The target is bacterial holo-[acyl-carrier-protein] synthase.

Target sequence: MSNRVGIDFVHTGRIRDLVSASSSAELRRIWTDRELEECDGRLDSLAGRWAAKEAVLKCLRSGIVEHPLTNIEVLKSPLDGSPHLRLHRSTLYFSLLQELSRWTISISHDIGIAIAISVVEESTHTNPHRPKSQDALRRR

Starting nanobody, numbered sequentially along the chain: QVQLVETGGGLVQPGGSLRLSCTASGFLVKDYSMTWYRQAPGKQRELVAVIDVIDDDTNYTDSVRGRFTISRDNTKNMVYLQMNSLKPEDTAVYYCNVEQSSSWGQGTQVTVSS

Folding the sequences together gives this model.
Amino acid sequence: MSNRVGIDFVHTGRIRDLVSASSSAELRRIWTDRELEECDGRLDSLAGRWAAKEAVLKCLRSGIVEHPLTNIEVLKSPLDGSPHLRLHRSTLYFSLLQELSRWTISISHDIGIAIAISVVEESTHTNPHRPKSQDALRRR
Amino acid sequence: QVQLVETGGGLVQPGGSLRLSCTASGFLVKDYSMTWYRQAPGKQRELVAVIDVIDDDTNYTDSVRGRFTISRDNTKNMVYLQMNSLKPEDTAVYYCNVEQSSSWGQGTQVTVSS
């Protein structure tokens, strides 16, 4: 079992420029409707979600495979407001094939910059959720 | 408490069809992406199909694409796997799962044999 780590940052000024120059349809290629609602026009929140998506992309290690940014949805947990990741469509499928699970996302904002860190566990053949009837005795 | 109960397995001849059902309790299937996995004797469990919470978008492993269909019924809180054109290689115990869960049901045995 090993972990993948991704980190990225986004300048909020670049988000401001993008939002002011883009149609609603163009923004929806980056953020889902739910993300746009939760951010409610706040540039630092939008930048944070984008930085998180980029950090997740680094964990996916996709090579030439493209993942639309709306397939990587970052929402607030209703329990404590922490970032909660949902993967969708082909990106979800890609992550399942690689046995990636237990994603952790952290986002911080300061002084015109949003930064995000993504950590994910990569399961091995000794994955503990495997049914007991299979021989999971071996290696880690 | 999250529970997943798989049914509908059985013995079928090559070329036959089966429909597997997954009854979920403790959560609503409409709110999550749902999966089917299978495990043949002596093999590792492998992903078969996934249905996404958004748009009910589906994906399949290459060996079943075009033959199997994942679907769900949100009113009955159930997920299905329609399996057509079955091959001996499809013989396995089939499990459904909810994304990011480590809880597994007992599975349902599918045996494709003449």

All structures and binding changes described here are computed predictions, not laboratory measurements.

Q: Trial 1 makes p.Asp52Thr/p.Asp57Ala in the binder's CDR2 loop. Asp52 hydrogen-bonds to the target's His88 and Arg89 backbone, while Asp57 rests against Arg89. What happens without these aspartates?

A: Predicted affinity falls sharply, and the starting design remains the incumbent. The variant cannot be placed reliably on the target, so its contacts are unknown. Losing Asp52's hydrogen bonds is a plausible cause, though either mutation could contribute.

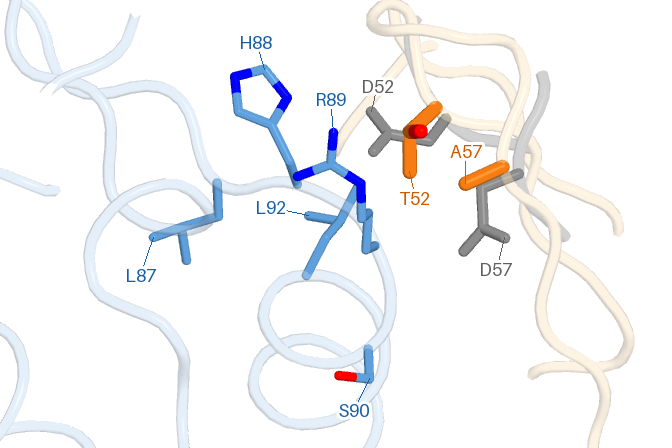
The p.Asp52Thr/p.Asp57Ala sites near target His88 and Arg89, with old side chains gray, new ones orange and target residues blue. Only one of the repeated predictions is pictured each time, with dashes for its possible hydrogen bonds; the text follows the consensus of the predictions, so the two can differ.

Q: In trial 2, p.Ser33Ala/p.Ile54Thr alters a CDR1 serine that grazes target Leu92 and a CDR2 isoleucine lying against target His88. How do smaller residues fare?

A: Predicted binding is about the same, so the incumbent stays. Ala33 still only grazes Leu92, and Thr54 hydrogen-bonds to His88 in a shifted pose. That polar contact may roughly replace the lost packing.

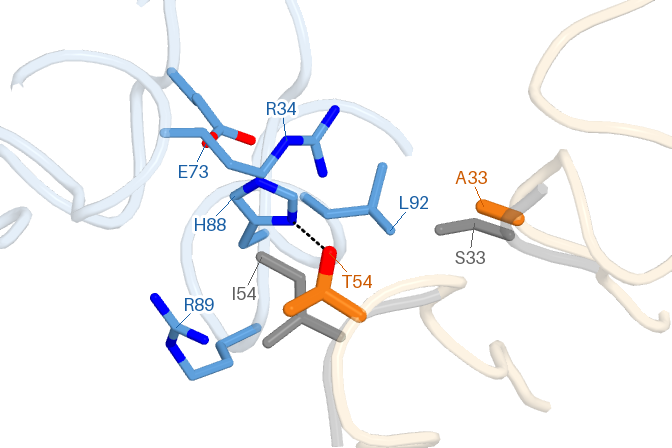
The p.Ser33Ala/p.Ile54Thr sites with target His88 and Leu92.

Q: Trial 3 introduces p.Val53Glu/p.Gln100Asp/p.Ser102Asp. Val53 in CDR2 brushes target Arg86 and His88. In CDR3, Gln100 just reaches target Trp103, and Ser102 has no stable partner. What does the added negative charge do?

A: It is expected to help, and all three mutations are carried forward. As the pose shifts, Glu53 forms salt bridges with target Arg34 and Arg86, despite the target's like-charged Glu73 nearby. Asp100 contacts target Ser101 and hydrogen-bonds to the backbone of target Arg102, whose side chain pairs with binder Asp102. Matching these arginines probably contributes, but no single mutation can be credited.

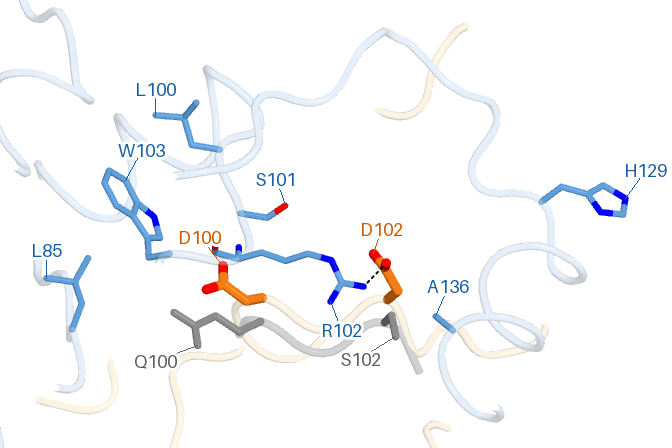
The p.Gln100Asp/p.Ser102Asp sites with target Ser101, Arg102 and Trp103.

Q: Binder Ile54 touches target His88, while the new Asp100 and Asp102 both engage target Arg102. What follows from p.Ile54Leu/p.Asp100Tyr/p.Asp102His in trial 4?

A: Predicted affinity holds roughly level, and the incumbent is kept. Leu54 still meets His88. Tyr100 hydrogen-bonds to target Ser95 and lies against Leu96 and Trp103, while His102 bonds to target Ser101. These contacts seem to offset those lost with the arginine.

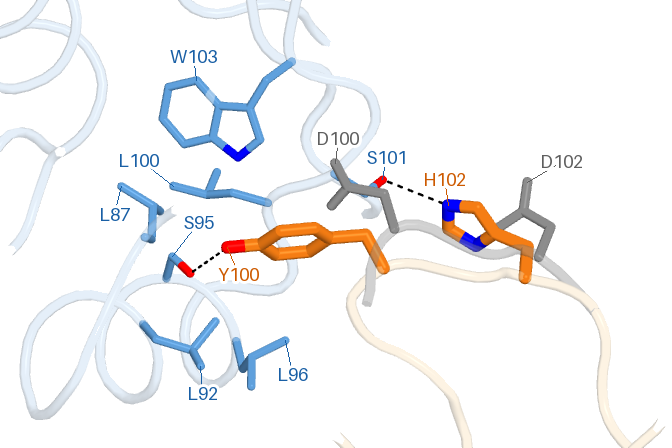
The p.Asp100Tyr/p.Asp102His sites with target Ser95, Leu96, Ser101 and Trp103.

Q: Trial 5, p.Asp52Glu/p.Ser103Tyr, lengthens the acid that bonds to target His88 and Arg89 and replaces a CDR3 serine with no lasting contact. Does the difference matter?

A: The variant is predicted to bind far more weakly and is dropped. Glu52 keeps both hydrogen bonds, and Tyr103 finds no partner. The pose moves, separating binder Glu53 from His88 and binder Asp55 from Arg89. The longer acid may fit poorly, but the contacts do not fully explain so large a loss.

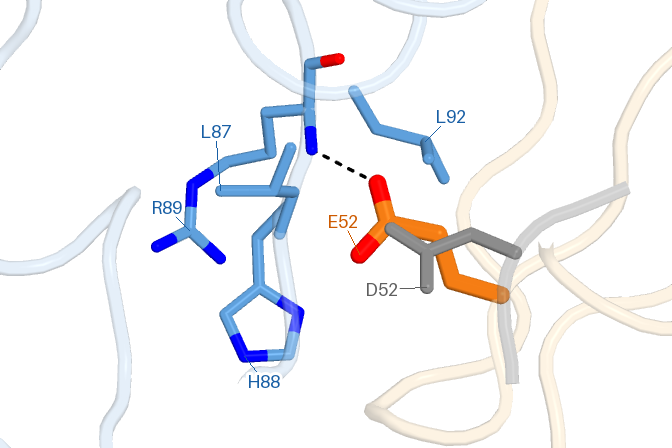
The p.Asp52Glu site with target His88, Arg89 and Leu92.

Q: With p.Ile54Tyr/p.Asp57Trp, trial 6 puts aromatic rings where Ile54 meets target His88 and Asp57 meets target Arg89. How does the interface respond?

A: Predicted affinity rises, making this the incumbent. Tyr54 stays against His88, while Trp57 spreads across target Arg89, Ser90 and Tyr93. In the adjusted pose, binder Asp52 also reaches target Leu92. The broad indole ring probably buries more surface, although its effect is not separated from the tyrosine's.

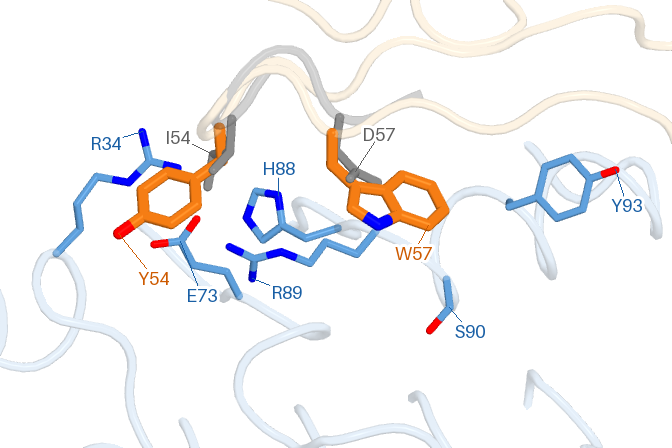
The p.Ile54Tyr/p.Asp57Trp sites with target His88, Arg89, Ser90 and Tyr93.

Q: Trial 7 tests p.Asp31Gly/p.Glu53Tyr. Asp31 in CDR1 bonds through its backbone to target Arg86, and Glu53 pairs with target Arg34 and Arg86. Which way does the prediction go?

A: The pair is expected to hurt and is not adopted. Gly31 keeps the backbone bond, but Tyr53 trades the salt bridges for contact with target His88. The binder shifts: its Glu99 picks up Arg86, its Asp52 loses the His88 hydrogen bond, and its Val50 leaves target Leu92 and Leu96. This wider disturbance may matter more than the lost charge.

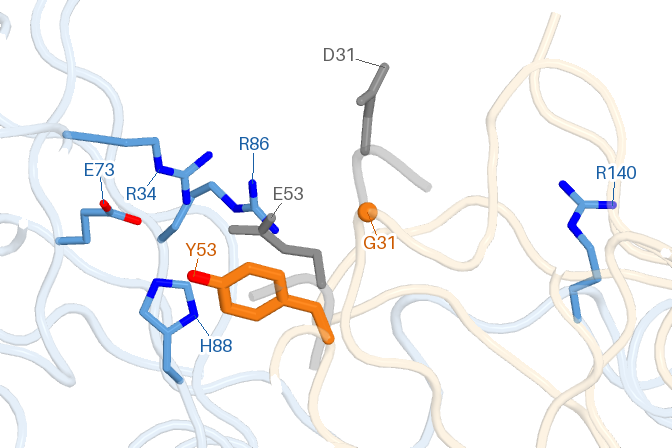
The p.Asp31Gly/p.Glu53Tyr sites with target Arg34, Arg86 and His88.

Q: Neither Leu28 in CDR1 nor Glu99 in CDR3 holds a consistent target contact in the incumbent. What comes of p.Leu28Thr/p.Glu99Trp in trial 8?

A: This design is predicted to bind more tightly and becomes the incumbent. Trp99 nestles among target Leu85, Arg86, Leu87, Leu92 and Trp103, and the binder's framework Gln44 gains a hydrogen bond to target His125. Since Thr28 remains unengaged, the likely explanation is a large ring filling a mostly hydrophobic patch that offers little to a carboxylate.

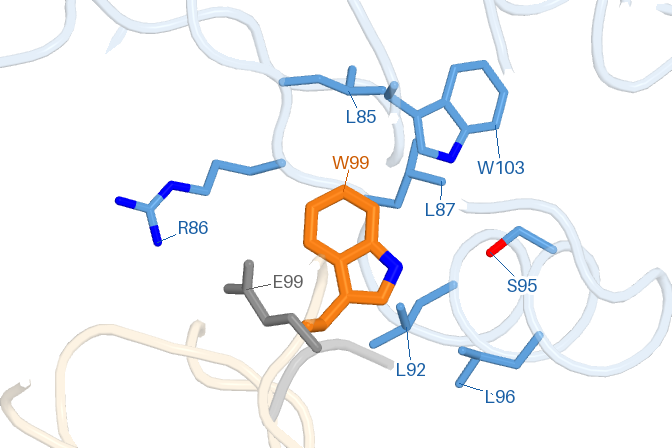
The p.Glu99Trp site with target Leu85, Arg86, Leu87, Leu92 and Trp103.

Q: Trial 9 combines p.Ser33Pro/p.Thr35Ser/p.Asp52Val. Ser33 skims target Leu87 and Leu92, Thr35 touches target Leu96, and Asp52 makes its two hydrogen bonds to target His88 and Arg89. What is the net effect?

A: A large fall in predicted affinity leaves the incumbent in place. Pro33 gains contact with Leu92, but Ser35 lets go of Leu96, and Val52's side chain cannot hydrogen-bond. The shifted binder also loses Tyr54's contact with His88. Three different replacements of Asp52 have now accompanied large predicted losses, suggesting that both its length and its polarity matter.

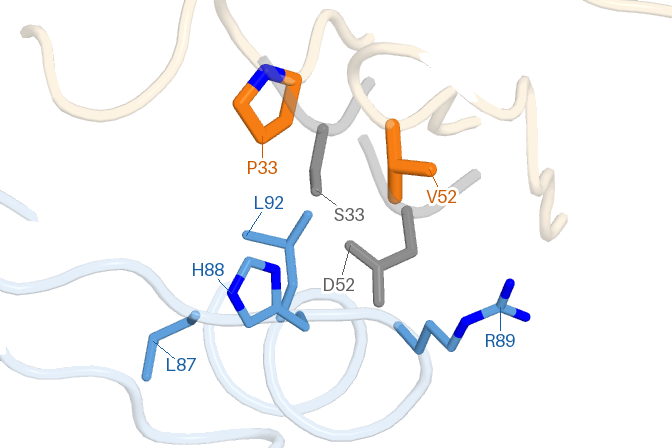
The p.Ser33Pro/p.Asp52Val sites with target His88, Arg89 and Leu92.

Q: In CDR2, Val50 sits against target Leu92 and Leu96, and Asn59 against target Tyr93. How does trial 10, p.Val50Pro/p.Asn59Gln, compare?

A: Little changes in predicted binding, and neither mutation is kept. The pose adjusts, with Pro50 touching Tyr93 and Leu96 and Gln59 still on Tyr93. Similar coverage of this helical surface probably accounts for the tie.

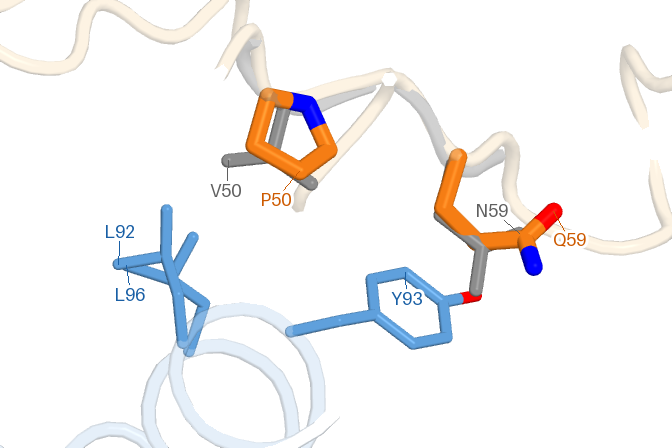
The p.Val50Pro/p.Asn59Gln sites with target Leu92, Tyr93 and Leu96.

Q: Trial 11 makes p.Tyr32Trp/p.Asp55Asn. Tyr32 has only glancing contact with target Arg86, whereas Asp55 forms a salt bridge with target Arg89. Where does the balance settle?

A: Predicted affinity is essentially unchanged, so the incumbent continues. Asn55 loses the salt bridge, but Trp32 leans on Arg86 and binder Tyr54 reaches Arg89. Either the added packing compensates, or that bridge contributes little.

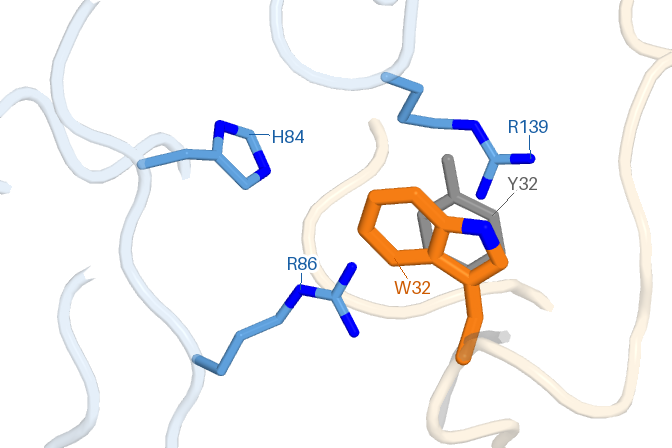
The p.Tyr32Trp site with target His84, Arg86 and Arg139.

Q: Binder Asp31 has a backbone bond to target Arg86, and binder Asp55 and Asp102 pair with target Arg89 and Arg102, respectively. What does trial 12 yield with p.Asp31Tyr/p.Asp55Gly/p.Asp102Pro?

A: Weaker binding is predicted, and the variant is set aside. Tyr31 preserves the backbone bond and Pro102 rests on target Arg102, but both salt bridges disappear. Binder Asp56 takes over the pairing with Arg89, while Asp52 loses both its hydrogen bonds in the altered pose. Dislodging Asp52 may therefore be costly even when it is not itself mutated.

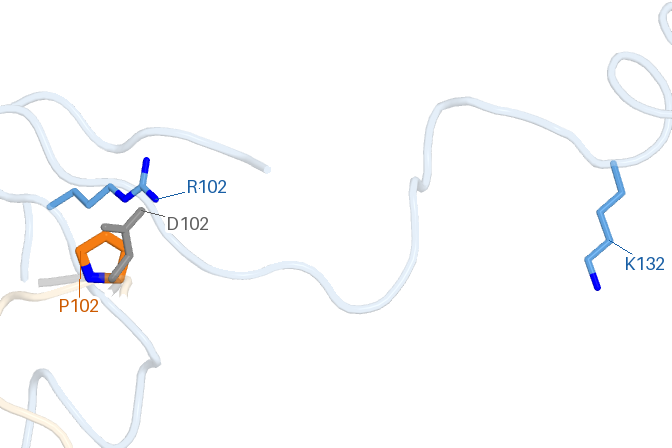
The p.Asp102Pro site with target Arg102 and Lys132.

Q: Trial 13, p.Glu53Asp/p.Trp99Tyr, shortens the acid paired with target Arg34 and Arg86 and changes the ring lying among target Leu85, Leu87, Leu92 and Trp103. How do these related side chains perform?

A: They are expected to hurt, and the incumbent stands. Asp53 retains both salt bridges and adds a hydrogen bond to target His88. Tyr99 bonds to target Ser95 and Trp103 and reaches Leu96, but no longer packs against Leu85, Arg86 or Trp103. The smaller, more polar ring is the likelier cause, though it is not tested alone.

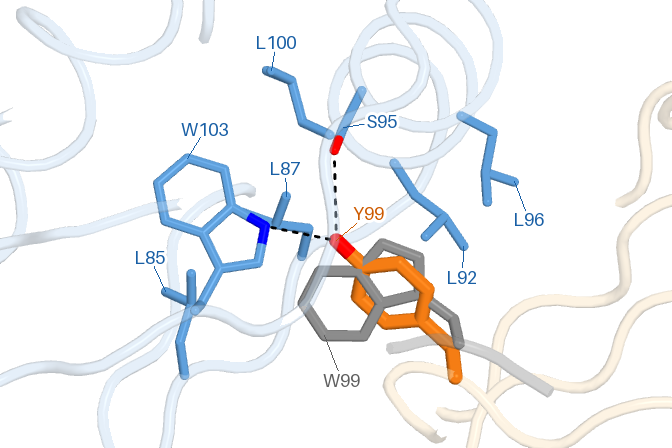
The p.Trp99Tyr site with target Leu85, Ser95, Leu96 and Trp103.

Q: Trial 14 applies p.Glu53Val/p.Tyr54Arg/p.Asp100Gln. Glu53 bridges target Arg34 and Arg86, Tyr54 touches target His88, and Asp100 bonds to the backbone of target Arg102 and Trp103. What results?

A: Predicted binding stays about level, and the mutations are not retained. Val53 merely rests on Arg86, and Gln100 keeps one backbone bond. Arg54 maintains the His88 contact and adds a bond to the backbone of target Thr70, perhaps compensating. Glu53's salt bridges appear dispensable in this combination.

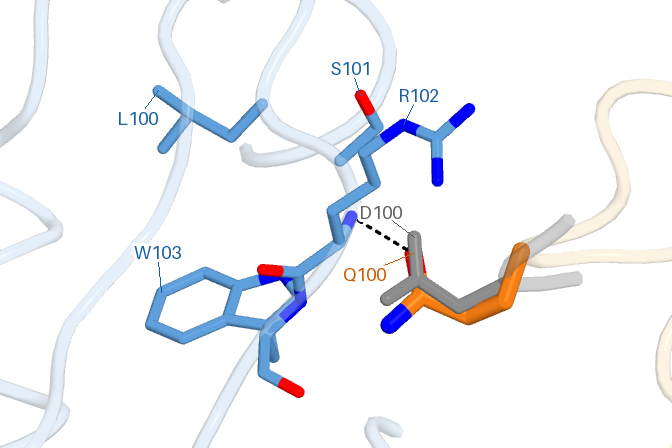
The p.Asp100Gln site with target Ser101, Arg102 and Trp103.

Q: In trial 15, p.Asn59Asp/p.Asp100Arg adds charge where Asn59 meets target Tyr93 and reverses it where Asp100 lies along target Ser101, Arg102 and Trp103. What is the effect?

A: Predicted affinity falls, so the incumbent is unchanged. Asp59 still touches Tyr93. Arg100 bonds to the backbone of target Leu85 and Trp103 but comes close to the target's positive Arg140, and binder Trp99 loses contact with Trp103. Charge repulsion and disturbed tryptophan packing could both contribute.

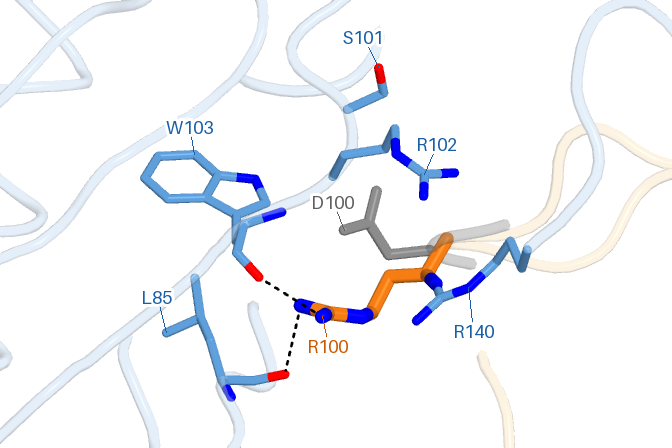
The p.Asp100Arg site with target Leu85, Trp103 and Arg140.

Q: Trial 16 brings p.Tyr32Leu/p.Asp100Asn, replacing the tyrosine that brushes target Arg86 and neutralizing the acid bonded to the target's Arg102 and Trp103 backbone. Does the prediction move?

A: The pair is expected to make little difference and is not carried forward. Leu32 has no stable contact, while Asn100 preserves both backbone bonds. This suggests that binder position 100 does not require a negative charge.

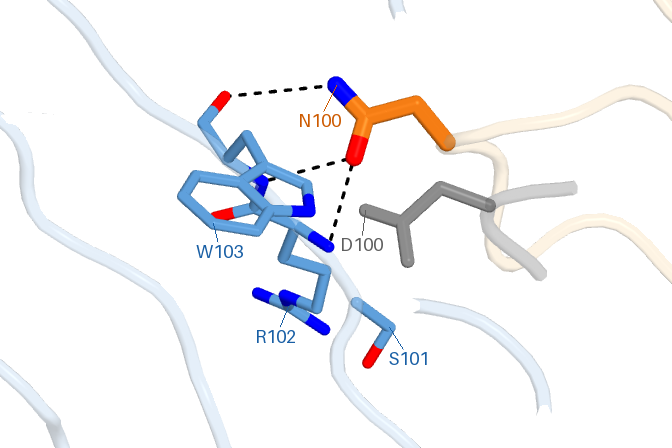
The p.Asp100Asn site with target Ser101, Arg102 and Trp103.

Q: Trial 17, p.Trp57Asp/p.Trp99Glu, restores two starting residues. Trp57 covers target Arg89, Ser90 and Tyr93, and Trp99 occupies the patch around target Leu87 and Trp103. How do the acids fare here?

A: The variant is predicted to bind more weakly, and both tryptophans stay. Asp57 touches only Arg89, and Glu99 has no dependable partner. As the pose shifts, binder Thr35 also leaves target Leu96. The loss supports the inference that broad aromatic packing is valuable at one or both sites.

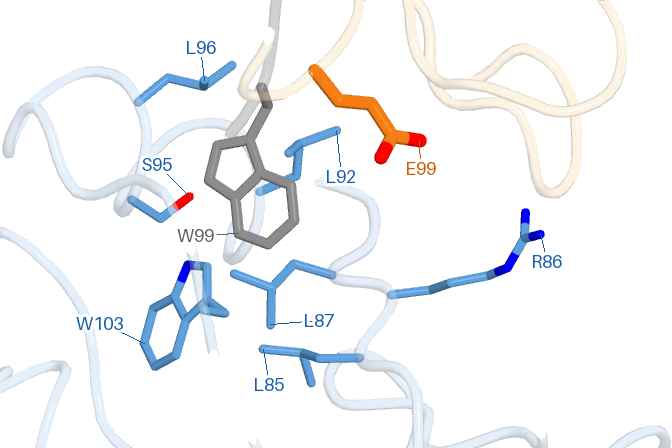
The p.Trp99Glu site with target Leu85, Leu87, Leu92 and Trp103.

The best design overall comes from trial 8 and is predicted to bind far more tightly than the start, with a confidently modelled interface. It carries p.Leu28Thr/p.Val53Glu/p.Ile54Tyr/p.Asp57Trp/p.Glu99Trp/p.Gln100Asp/p.Ser102Asp.

Final sequence: QVQLVETGGGLVQPGGSLRLSCTASGFTVKDYSMTWYRQAPGKQRELVAVIDEYDDWTNYTDSVRGRFTISRDNTKNMVYLQMNSLKPEDTAVYYCNVWDSDSWGQGTQVTVSS

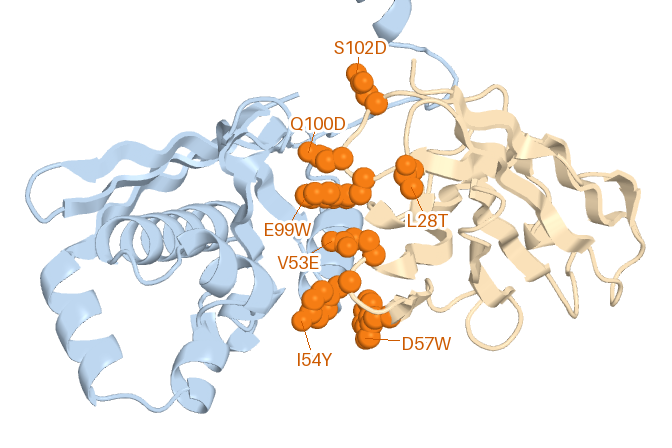
The whole final complex, with the target pale blue, the binder pale orange and side chains that differ from the start as orange spheres.

Against this target, the predictions favor a precise polar anchor supported by broad aromatic packing. The apparent anchor is binder Asp52, hydrogen-bonded to target His88 and the Arg89 backbone. Tryptophan is favored at binder position 99, among the target's leucines and Trp103, and at position 57, across target Arg89, Ser90 and Tyr93. Binder Thr35, Leu47 and Val50 add coverage around target Leu96.

Acids at binder positions 53, 55, 100 and 102 suit the neighboring target arginines, although each can be replaced in some combination without a clear predicted cost. Binder position 54 accepts varied side chains that reach target His88. The predictions disfavor replacing or displacing Asp52, putting a smaller, more polar residue at position 99, and placing arginine at position 100. Because every trial changes several residues together, these individual preferences remain inferences.